The target is bacterial dihydrofolate reductase.

Target sequence: MIAAMAEDRVIGADNDMPWHLPADLKHFKQTTLGKPVIMGRKTYESIGRALPGRPNIVISTRKDYRLQDAQVVNSPQAALDNAQTLMSNDTQEVMIIGGGSIYSAFLDKADKLYLTHIDLQVEGDTQFPDYHSVANWQEVEKSEHQSDERNPHNYTFVTLQRQ

Starting binder: NREEEKEELKKLAEKLYEKYKEKYKVKRKALEFFLNEIDEFEGSIEDLRKEVEQFKKDIKRMKELQ

Folding the sequences together gives this model.
Amino acid sequence: MIAAMAEDRVIGADNDMPWHLPADLKHFKQTTLGKPVIMGRKTYESIGRALPGRPNIVISTRKDYRLQDAQVVNSPQAALDNAQTLMSNDTQEVMIIGGGSIYSAFLDKADKLYLTHIDLQVEGDTQFPDYHSVANWQEVEKSEHQSDERNPHNYTFVTLQRQ
Amino acid sequence: NREEEKEELKKLAEKLYEKYKEKYKVKRKALEFFLNEIDEFEGSIEDLRKEVEQFKKDIKRMKELQ
């Protein structure tokens, strides 16, 4: 699973991203490129297109919801099954990219968390799940960054592996 | 130069977002992801201009899905 969050695990407001942080989007692309990505319908619609260079799988229970640039499935398990048909020798991970209900649906199956912690306090209506409450996680990578001219917040990239 | 052309195209994408955000209910996330695609684009500037035109079409298409 991959997610960026403000303080208190806030990931969004009104199905939208309440920050400007180009370094996170670069990290997101580098981490997901060439891997199948699974998202909810609202996340797809907020991005506005399929993410280039990756197979895109969108979960929706809407009847007749179809996309020209992504595969639509109707359940978390159907998304995993579809993603497995797209895996190759060079692809060992399937990336869950949100939103909040999609994170909650996959958390009990997640092997790795790619998290960005943004030093920002925002009011939001959506949180990343309380992942500490469901498993023990080993920190396998951490990279701390200060704000700069293009990135107005401090941020930390953390990779966690399920023990 | 290439960086100046990219900056001009990013400003165009921002103008398209501001012009259409209320009419087509465009999310900020769409703009932020597209600005990153411009920054990291490795193709020709001509191809990047086509991507900006596609961005305009994509934001109009999202209204039809909603």

All structures and binding effects here are computed predictions, not experimental measurements.

## Mutant 1: M62Q

The starting binder is the first reference. Its M62, in helix 3, lies against target Y44, E45 and G48. The change is predicted to be harmless and is not kept. Glutamine gives up Y44 but hydrogen-bonds to the G48 backbone, which may offset the lost packing.

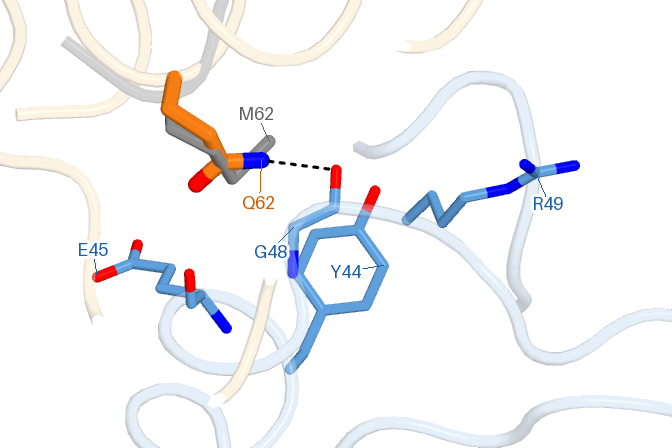
M62Q beside target Y44, E45 and G48, with the old side chain gray, the new one orange and target residues blue. In every panel, a dashed line is a polar contact in that particular model; the text counts only contacts that most of the models share.

## Mutant 2: N36E

Binder N36, in helix 2, rests on target L25. Glutamate makes no real difference to the prediction, so the reference stands. It reaches target K26 as well as L25, but forms no salt bridge.

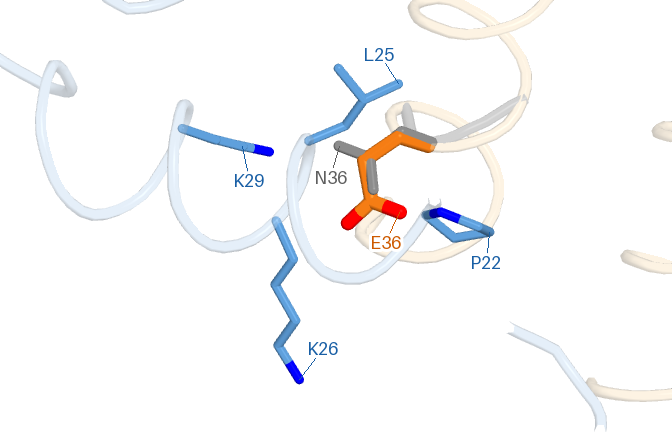
N36E with target L25 and K26.

## Mutant 3: E37K+R61K

Binder E37 forms a salt bridge with target K29 and touches P52, while binder R61 hydrogen-bonds to target Y44 and the G48 backbone. The pair is a large predicted loss. K37 puts a positive charge near target R49, and K61 holds no stable contact. Repulsion and lost bonds could both contribute.

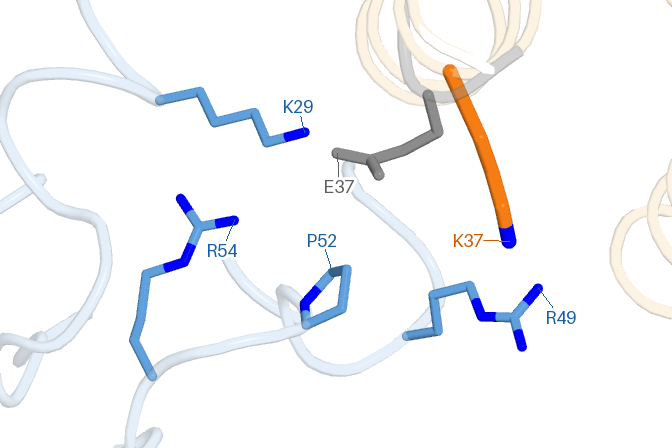
E37K among target K29, R49, P52 and R54.

## Mutant 4: L65N+Q66E

At the end of helix 3, binder L65 makes a backbone hydrogen bond to target R62, and Q66 grazes target E45 and R62. This mutant is less likely to bind, by the model. Both new residues only brush the target. Losing the backbone bond may matter, though the changes cannot be judged separately.

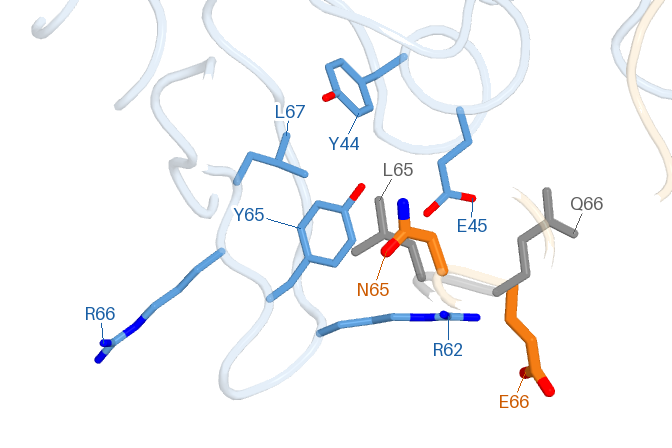
L65N+Q66E near target E45 and R62.

## Mutant 5: K29A+N36V

Binder K29 bonds to target D16 through its backbone and lies against S46 and I47; binder N36 touches target L25. Predicted binding is about the same, and neither change is kept. A29 loses I47 but retains the D16 bond and S46, and V36 still meets L25. The long lysine side chain appears dispensable.

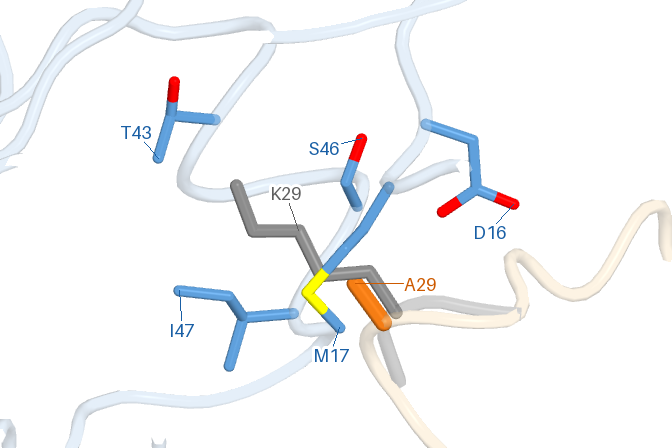
K29A with target D16, S46 and I47.

## Mutant 6: R28N

Binder R28, at the start of helix 2, makes a backbone hydrogen bond to target D16. With asparagine the binder is predicted to bind better, and R28N enters the reference. The bond is unchanged, so the contacts do not explain the gain. Asparagine often caps the start of a helix and might steady this one.

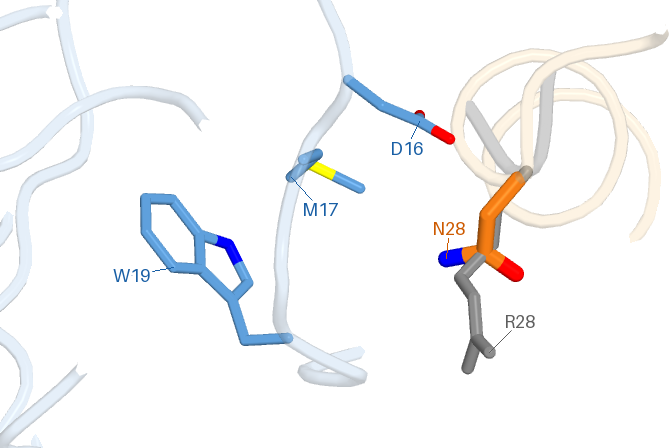
R28N beside target D16, M17 and W19.

## Mutant 7: E40A

Binder E40, in helix 2, lies against target K26 and K29. Alanine comes out level in the prediction and is not adopted. It touches only K29, which suggests that the glutamate's charge adds little despite the neighboring lysines.

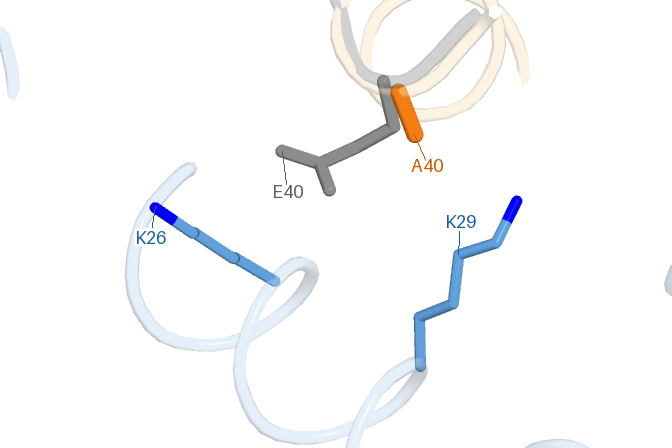
E40A with target K26 and K29.

## Mutant 8: E37D

Binder E37 pairs with target K29 and rests on P52. Shortening it to aspartate is predicted to be harmful. D37 pairs with target R49 instead, and binder L65 loses its bond to target R62. The charge is the same, so glutamate's reach probably matters.

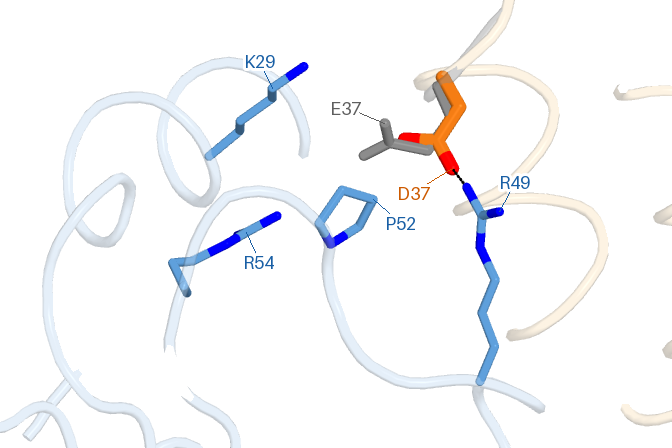
E37D among target K29, R49, P52 and R54.

## Mutant 9: D58W

Binder D58, in helix 3, only skims target G48 and R49. Tryptophan comes out behind in the prediction. It lies against R49, but binder R61 loses a salt bridge to target D69, and binder M62 leaves target Y44 and E45. The bulky ring may displace the helix.

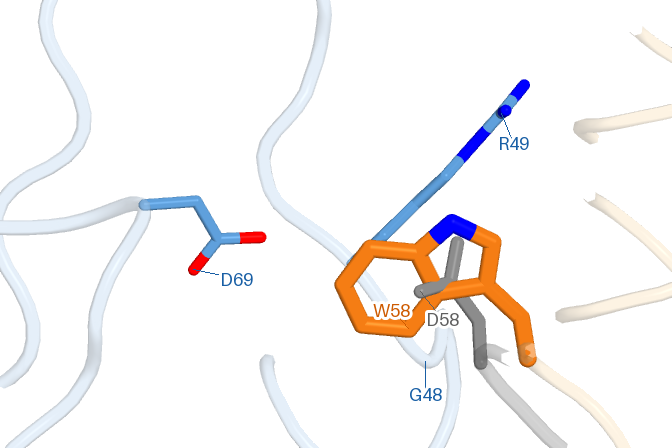
D58W with target G48, R49 and D69.

## Mutant 10: N28T

Binder N28 holds target D16 through its backbone. With threonine, the binder is far less likely to bind, by the model. T28 keeps that bond and adds a side-chain bond to D16, yet helix 3 contacts rearrange, with binder M62 leaving target Y44 and E45. The branched side chain may alter how the binder sits, though the local contacts do not account for the loss.

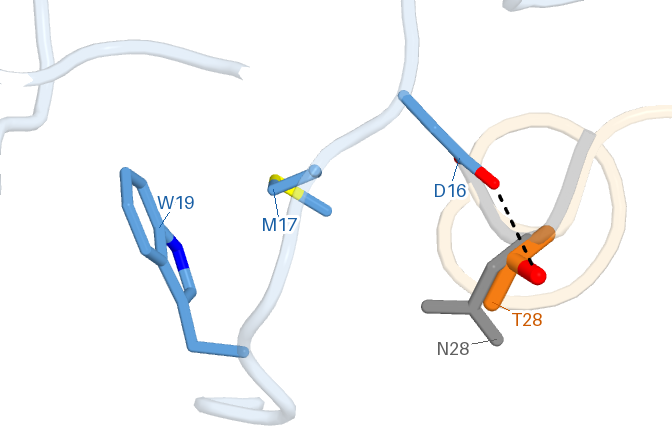
N28T beside target D16, M17 and W19.

## Mutant 11: E37L+L65M

Binder E37 contacts target K29 and P52, and binder L65 bonds to target R62 and rests on L67. Together the changes give a predicted loss. L37 cannot form a salt bridge and hardly meets the target, while M65 moves to target E45. Binder R61 and M62 also lose target Y44. Either change could be responsible.

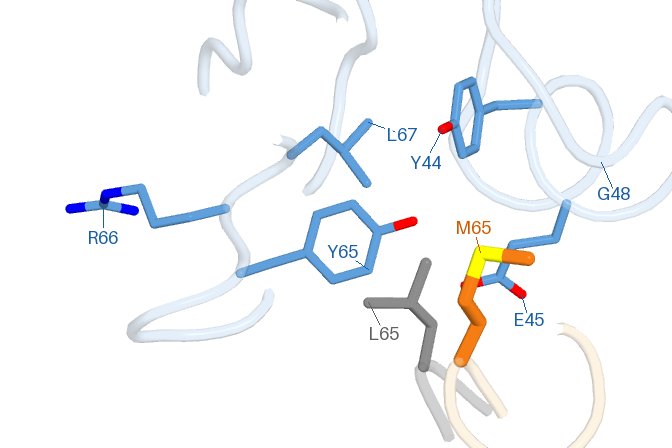
L65M near target Y44, E45 and L67.

## Mutant 12: F33V

Binder F33, in helix 2, sits among target L25, F28, I47 and L51. Valine is predicted to bind much worse. It scarcely reaches L25, I47 and L51 and misses F28, so it probably leaves this hydrophobic pocket underfilled.

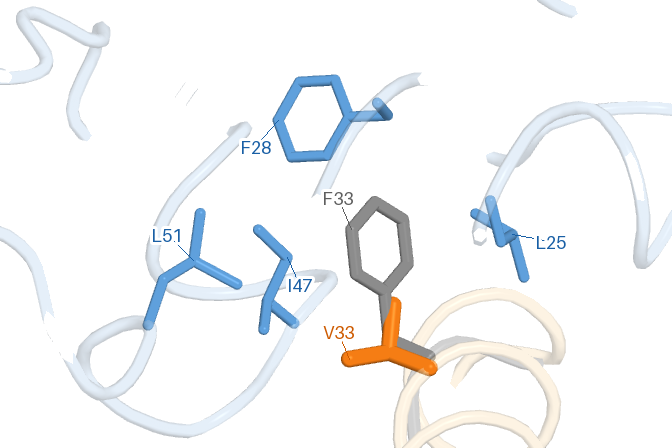
F33V with target L25, F28, I47 and L51.

## Mutant 13: K29E+L65K

Binder K29 bonds to target D16 and lies along M17, S46 and I47, while binder L65 contacts target R62 and L67. The mutant falls far behind in the prediction. E29 keeps its contacts and adds a hydrogen bond to S46, but brings a negative charge close to D16. K65 loses the R62 bond and only grazes L67. Repulsion is a plausible cause, but its share is unknown.

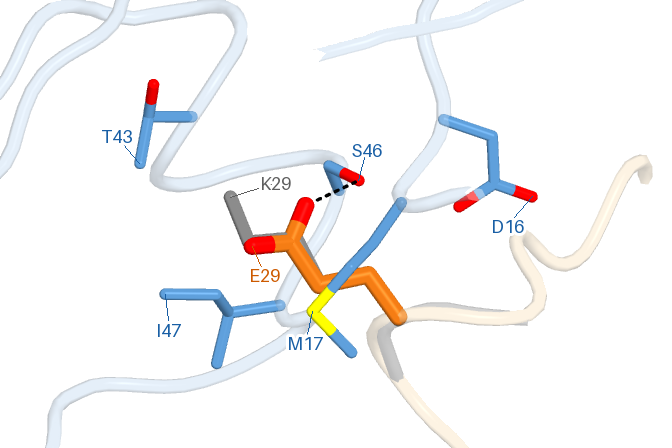
K29E with target D16, M17, S46 and I47.

## Mutant 14: A30V+E51D

Binder A30, in helix 2, makes a backbone-to-backbone hydrogen bond with target S46, and E51, in helix 3, forms a salt bridge with target R49. A large predicted loss follows. The model cannot place this binder reliably, so its contacts are unknown. Valine may crowd the close backbone approach, or aspartate may fall short of R49.

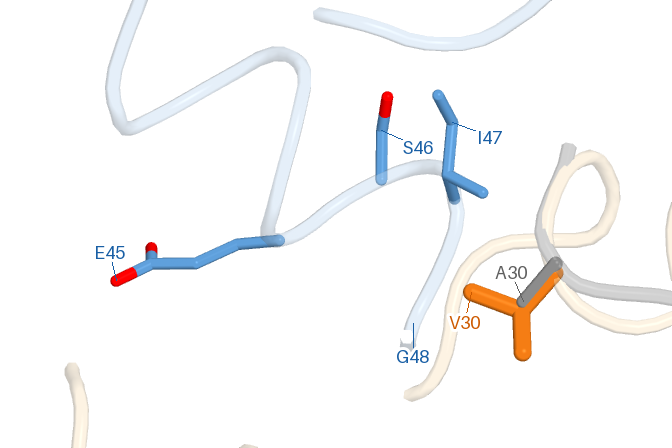
A30V near target S46 and I47.

## Mutant 15: E40M

Binder E40 lies against target K26 and K29. Methionine is predicted to be helpful, and E40M joins R28N in the reference. M40 touches the same lysines, while binder N36 gains hydrogen bonds to the backbone of target L25 and K26, and binder E37 now also packs against target K29. A long nonpolar side chain may suit the lysines' hydrocarbon stems and seat helix 2 more closely.

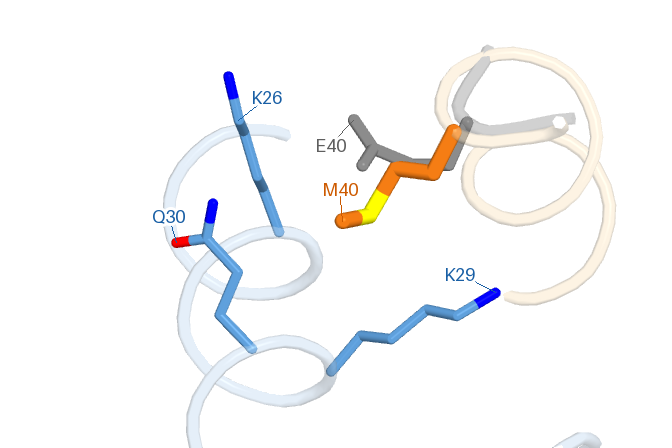
E40M with target K26, K29 and Q30.

## Mutant 16: R61W

Binder R61 hydrogen-bonds to target Y44 and forms a salt bridge with D69. The prediction puts tryptophan behind the reference. The ring merely brushes Y44 and G48, and binder M62 and L65 lose packing too. Arginine's reach and charge seem better suited to this polar site.

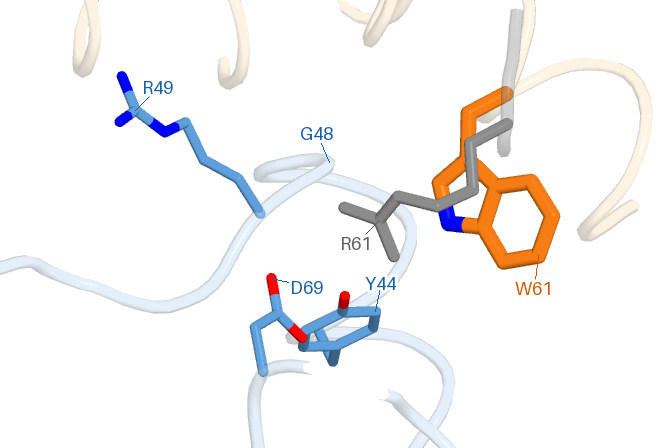
R61W with target Y44, G48 and D69.

## Mutant 17: I59M+M62L

In helix 3, binder I59 has no lasting target contact, and M62 lies against target Y44, E45 and G48. The pair is a predicted gain, and both changes are kept. M59 also stays off the target, and L62 touches E45 and G48 but not Y44. These contacts do not explain the gain. Better packing within the binder is possible, but neither change can be credited alone.

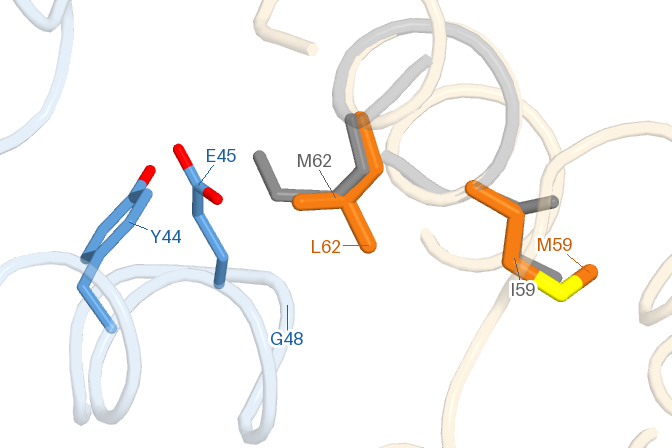
I59M+M62L near target Y44, E45 and G48.

## What the predictions favor

The best design is R28N+E40M+I59M+M62L. It is predicted to bind far better than the starting binder, and the model is confident of its interface.

Final binder: NREEEKEELKKLAEKLYEKYKEKYKVKNKALEFFLNEIDMFEGSIEDLRKEVEQFKKDMKRLKELQ

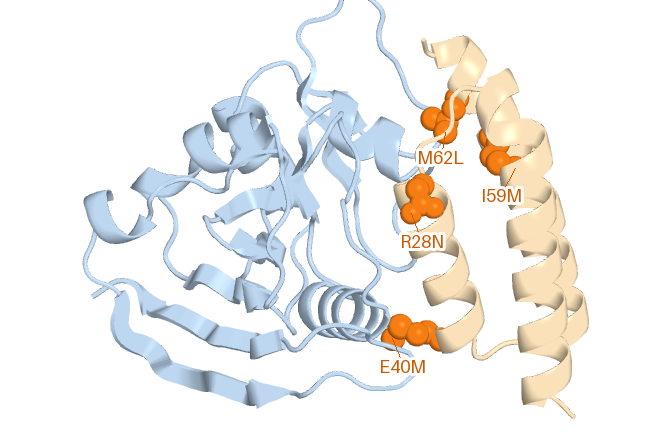
The final complex, with the target pale blue, the binder pale orange and side chains that differ from the start as orange spheres.

The predictions favor an interface built on helix 2, with a large hydrophobic side chain, here binder F33, filling the pocket of target L25, F28, I47 and L51. Binder positions 28 to 30 hold target D16 and S46 through the backbone. Asparagine does best of the residues tried at 28. Position 29 tolerates alanine, and a small residue at 30 is the cautious choice. Further along, binder E37 supplies an acid long enough to reach target K29 and R54, methionine suits position 40 against target K26 and K29, and position 36 is permissive.

On helix 3, the favored design offers acidic E51 and D58 to target R49, R61 to target D69, and leucines at 62 and 65 against target E45, G48 and L67.

The predictions argue against shrinking binder F33 or E37, threonine at 28, and tryptophan at 58 or 61. With less certainty, since these come from paired changes, they also discourage a positive charge at 37, a negative charge at 29, and replacing L65.